Designing a minibinder against a Bdellovibrio oxidase family protein

A leucine on a loop of the target, just after a proline and an arginine, gathers side chains from several helices of the starting binder. The target is a pyridoxamine 5'-phosphate oxidase family protein from an unclassified Bdellovibrio, and the binder is a helical miniprotein of 92 residues.

Target sequence: MKPHHGQIGAMNETEALKLMEENRFAHLACHNRDDIYLVPISYICTDGFIYSHSESGRKIDIMRKNPHVCVQVEKIEDYSHWKSVIAWGDFEELHGYEANEAMRLLLKKVSEESGAPRLSSLGLDMAAQLESAIIYRIKIKKVTGRFESSNPTSVNL

Starting binder: HRDRDGDRDRERDREMQAKLQVIIEFLIDNLAKESGDYAKFGRLKRKARNGGLSLDELREYLHLLLREMRAQALPDDIYRKAMRFVRRVSRN

That leucine is L119, and the site continues across nearby helices bearing M103, L107, L124 and E131. All structures and binding changes here are computed, and none has been checked by experiment. Each design is compared with the incumbent, the best so far. Substitutions are always in the binder, and the residues they contact are the target's.

Q: In binder helix 4, I78 rests on L119, S120 and S121, while K81 hydrogen-bonds to S121, touches L124 and forms a salt bridge with D125. What does I78->V + K81->I do to target engagement?

A: It probably weakens it. V78 keeps the old contacts and adds L124, but I81 cannot make the lysine's polar bonds, a plausible cost beside an acidic residue.

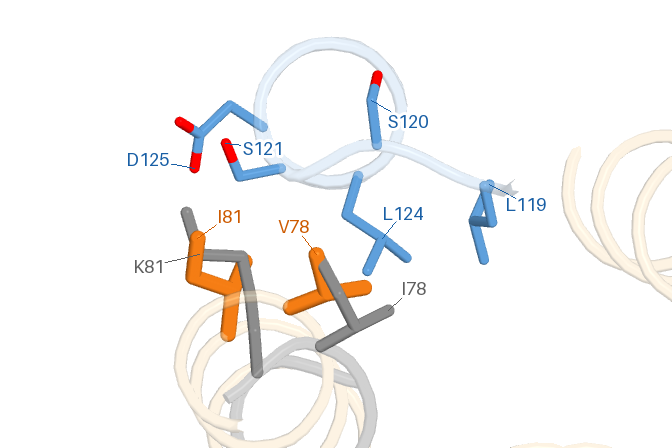
I78->V + K81->I near target L119, S121, L124 and D125, with old side chains gray, new ones orange and target residues blue. Each close-up shows one of several predicted models, with close polar atoms joined by dashes; a bond that most other predictions lack is treated as absent in the text.

Q: N30 in helix 1 lies against L119, and K81 bonds with S121 and D125. True or false: N30->Q + K81->F binds about as well as the incumbent?

A: False; predicted binding is far worse, with no reliable placement on the target. Losing the lysine's charge may again matter, though the longer glutamine could contribute.

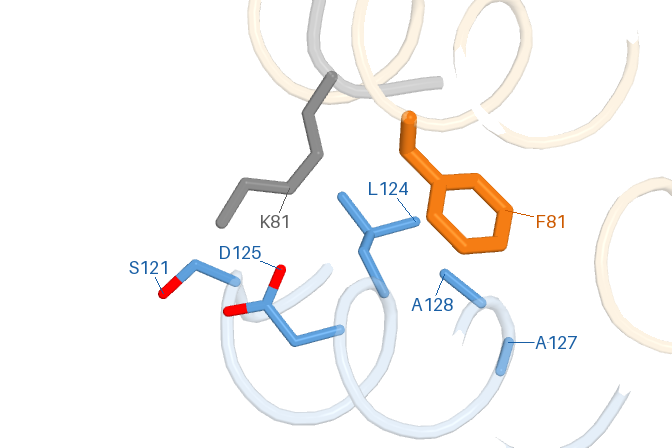
K81->F near target S121, L124 and D125.

Q: V22 in helix 1 nestles against N100, M103 and R104, and M69 in helix 3 touches L119. Is V22->E + M69->V deleterious to binding?

A: Yes, severely so in the prediction, which finds no convincing complex. A charge beside M103 and a shorter side chain at L119 could each spoil nonpolar packing.

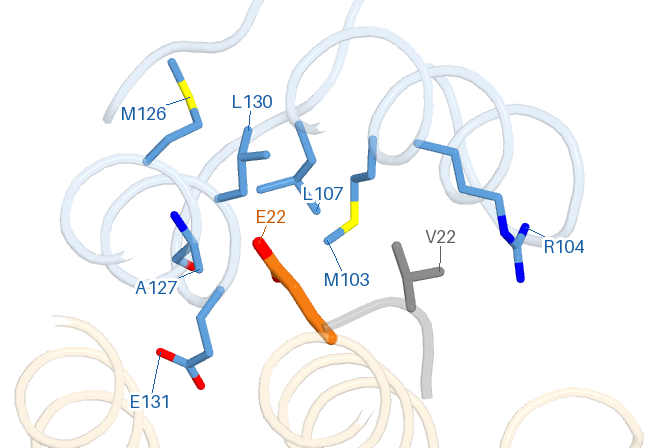
V22->E laid onto the earlier design's pose, near target M103, R104 and L107.

Q: F26 in helix 1 spans L107, L119 and G123, and N30 also meets L119. Does F26->L + N30->L make the binder less effective?

A: Yes, it is predicted to be much less effective, and its position becomes uncertain. Both new residues are hydrophobic, so shape may matter more here than greasiness alone.

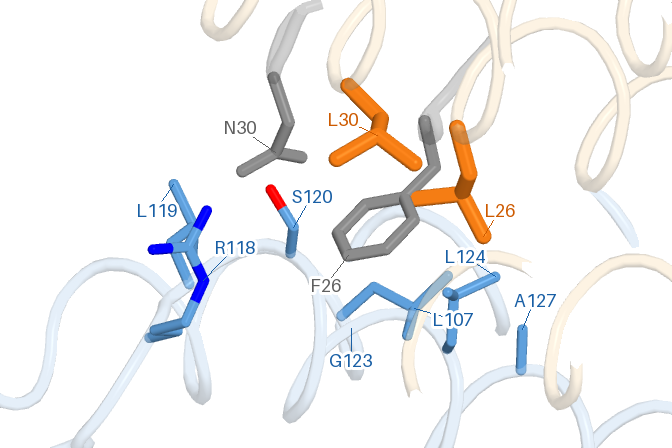
F26->L + N30->L near target L107, L119 and G123.

Q: A18 in helix 1 grazes N100, and F85 in helix 4 covers A128 and E131. Would A18->F + F85->N be preferred over the incumbent?

A: No, the incumbent is expected to bind far better. The variant has no dependable docked structure. Added bulk at 18 or the lost ring at 85 could be responsible.

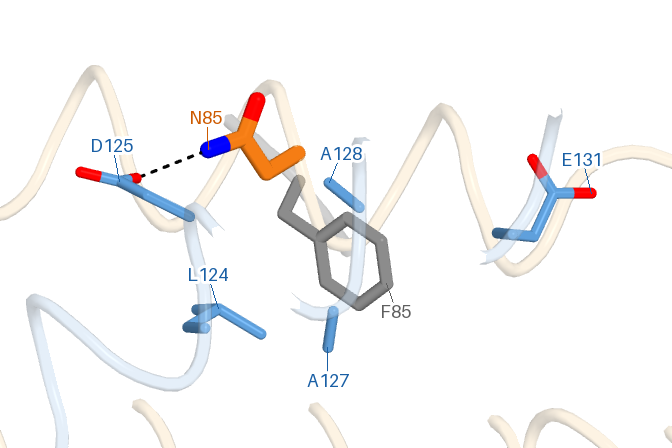
F85->N near target A128 and E131.

Q: Next to A18, which just reaches N100, K19 lies along M103 and E131 and hydrogen-bonds to the backbone of E131 and A133. What follows from A18->S + K19->I?

A: Probably much weaker engagement, with no trustworthy binding arrangement. Isoleucine's side chain cannot donate hydrogen bonds to backbone carbonyls, a likely loss, although the serine is not tested separately.

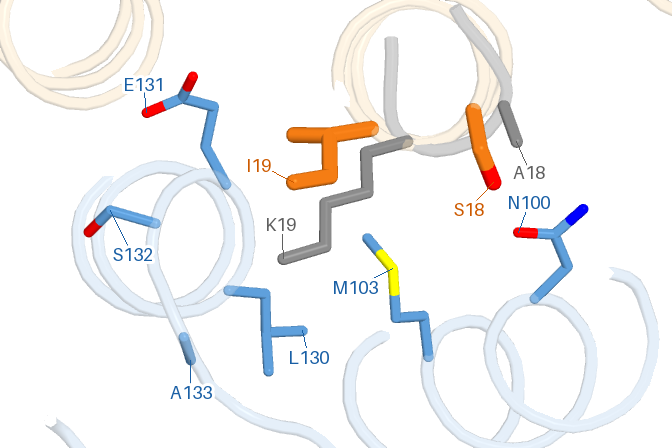
A18->S + K19->I laid onto the earlier design's pose, near target N100, M103, E131 and A133.

Q: I23 in helix 1 sits against M103, A127 and E131, and F26 against L107, L119 and G123. True or false: I23->K + F26->Y leaves binding about equal?

A: False; computed binding is far worse, and the complex is unresolved. Both substitutions bring polar groups to a largely nonpolar patch, where shedding water may be costly.

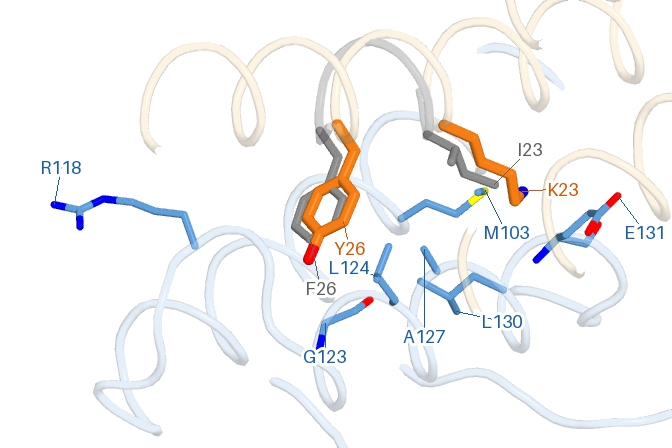
I23->K + F26->Y near target M103, G123, A127 and E131.

Q: K19 bonds to the backbone of E131 and A133, while E60 in helix 3 has no lasting target contact. Is K19->R + E60->Q deleterious?

A: No, it is predicted to be advantageous, and this design becomes the incumbent. R19 still lies along M103 and E131, now reaches I135, and bonds to the backbone of L130 and A133. Arginine's broad, hydrogen-bonding tip plausibly suits these carbonyls, though Q60 may share the credit.

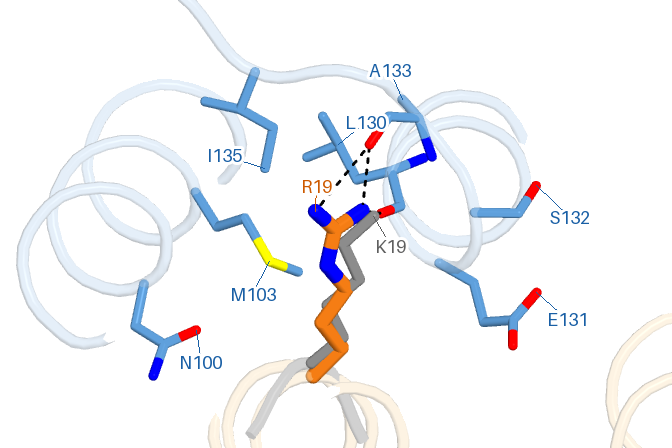
K19->R near target M103, L130, E131, A133 and I135.

Q: F26 now touches L107, L119, G123 and A127. R88 in helix 4 pairs with E131 and bonds to the A128 backbone. Does F26->W + R88->I make the binder less effective?

A: No, it is modelled as about equally effective, so the incumbent stays. W26 adds L124 and hydrogen-bonds to S111 and the L107 backbone, while I88 loses touch with the target. Gain and loss may cancel, or both may be small.

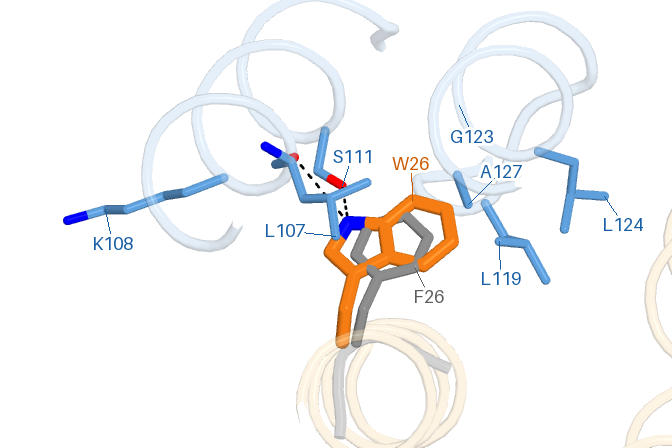
F26->W near target L107, S111, L119 and L124.

Q: E34 in helix 1 touches P117 and R118 and bonds to the backbone of R118 and L119. Y61 in helix 3 makes no steady contact. Would E34->D + Y61->A be preferred?

A: Yes, it is predicted to bind better and becomes the incumbent. D34 only brushes R118, A61 stays off the target, and the backbone of binder Q72 gains a hydrogen bond to R118. The substituted residues' own contacts do not explain the improvement.

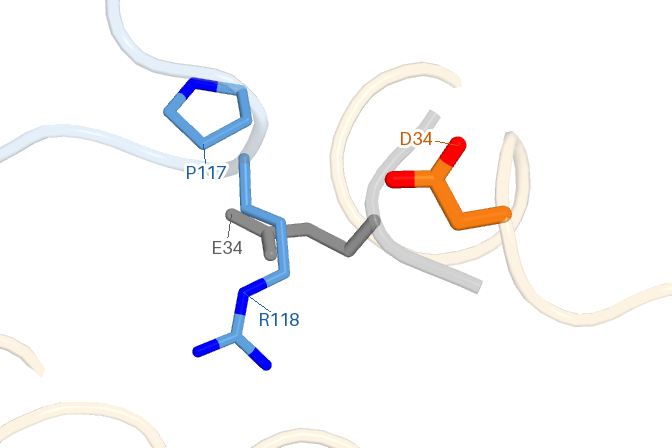
E34->D near target P117 and R118, with the old binder laid onto the new pose.

Q: I23 rests on M103, A127 and E131, while L31 in helix 1 has no regular target partner. How does I23->K + L31->V affect engagement?

A: It probably weakens it greatly. K23 forms a salt bridge with E131 but abandons M103 and A127. V31 reaches L119, while binder M69 and L74 lose it. Both designs with K23 fare badly, suggesting that an ion pair cannot replace this nonpolar packing.

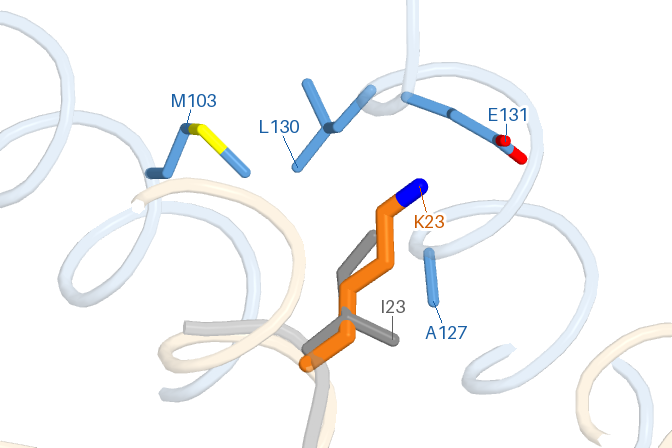
I23->K near target M103, A127 and E131.

Q: Q21 in helix 1 skims N100, and Q72, in a binder loop, bonds through its backbone to R118. True or false: Q21->L + Q72->G binds about as well as the incumbent?

A: False; the variant is computed to bind far worse. L21 makes no steady contact and G72 hardly meets R118. Binder I23 loses A127, and L74 and I78 lose L119, so the cost may come from loosened packing elsewhere.

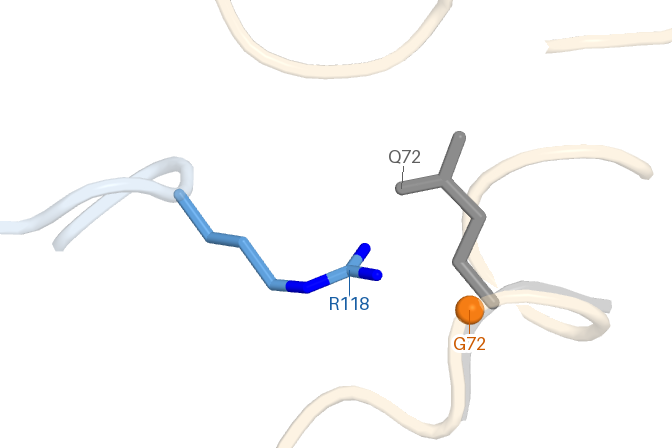
Q72->G near target R118.

Q: In that same loop, Q72 bonds to R118, and L74 lies against R118 and L119. Is Q72->G + L74->S deleterious?

A: No, the prediction is favorable, and this design becomes the incumbent. G72 only grazes R118 and S74 leaves the interface, but the binder shifts. Its E15 gains G96, L20 gains E131 and I23 gains L130, while E25 loses its salt bridge to R104. The new seating may explain the gain. Since G72 also appears in the previous design, its effect cannot be judged apart from its companion substitution.

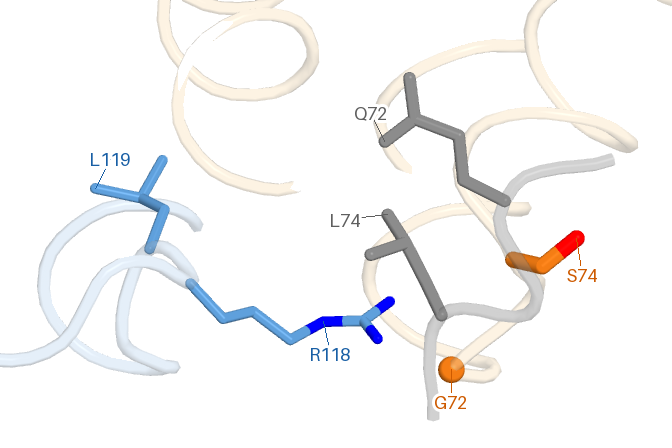
Q72->G + L74->S near target R118 and L119.

Q: In the shifted pose, F26 touches L107, S111 and L119, and M69 touches L124. Does F26->A + M69->I make the binder less effective?

A: Yes, less effective by prediction. A26 retains only L107, while I69 keeps L124 and adds R118. Binder N30 and K33 gain hydrogen bonds to S111, which apparently do not make up for the missing ring.

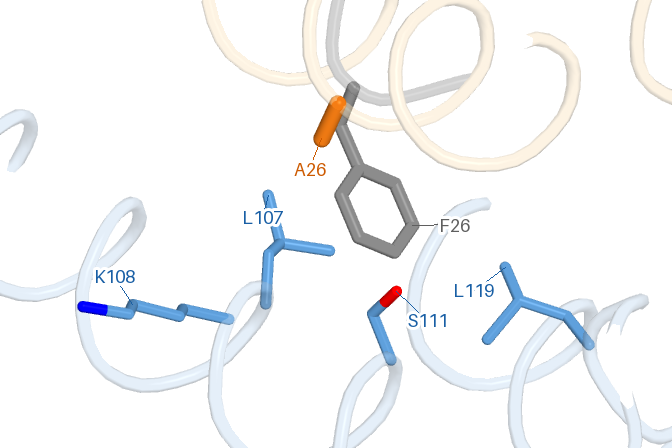
F26->A near target L107, S111 and L119.

Q: F26 sits among L107, S111 and L119, and D34 lies against R118. Would F26->W + D34->E be preferred?

A: No; neither is expected to bind appreciably better, and the incumbent stays. W26 again bonds to S111 and the L107 backbone and reaches V110, G123 and A127, while E34 forms a salt bridge with R118. The extra contacts bring no clear advantage, and they do not reveal why.

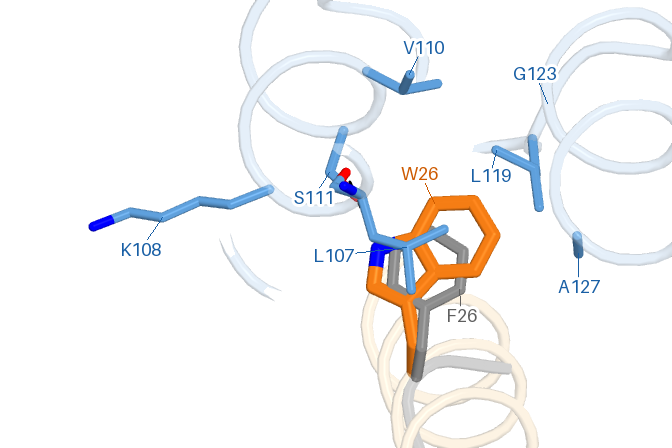
F26->W near target L107, V110, S111 and L119.

The best design overall carries K19->R + E60->Q + E34->D + Y61->A + Q72->G + L74->S. It is predicted to bind far better than the start, with a confidently modelled interface.

Final binder: HRDRDGDRDRERDREMQARLQVIIEFLIDNLAKDSGDYAKFGRLKRKARNGGLSLDELRQALHLLLREMRAGASPDDIYRKAMRFVRRVSRN

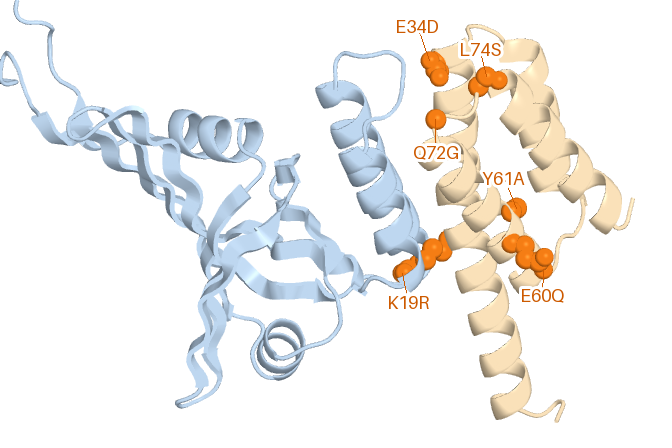
The whole final complex, with the target pale blue, the binder pale orange and side chains that differ from the start as orange spheres.

The predictions favor an interface built on binder helix 1, although paired substitutions leave individual contributions uncertain. They favor arginine at 19 for the backbone of L130 and A133, nonpolar residues at 22 and 23 against M103, and phenylalanine or tryptophan at 26 between L107 and L119. N30 rests on L119, and either acidic residue appears acceptable at 34, beside R118.

In the final pose, helix 3 takes over the surface that helix 4 first covered. Binder R59 and H63 offer polar partners to E131, L66 and M69 cover A128 and L124, and R70 pairs with D125. The predictions argue against charges at 22 or 23, a small or aliphatic residue at 26, and removing the positive partner of D125.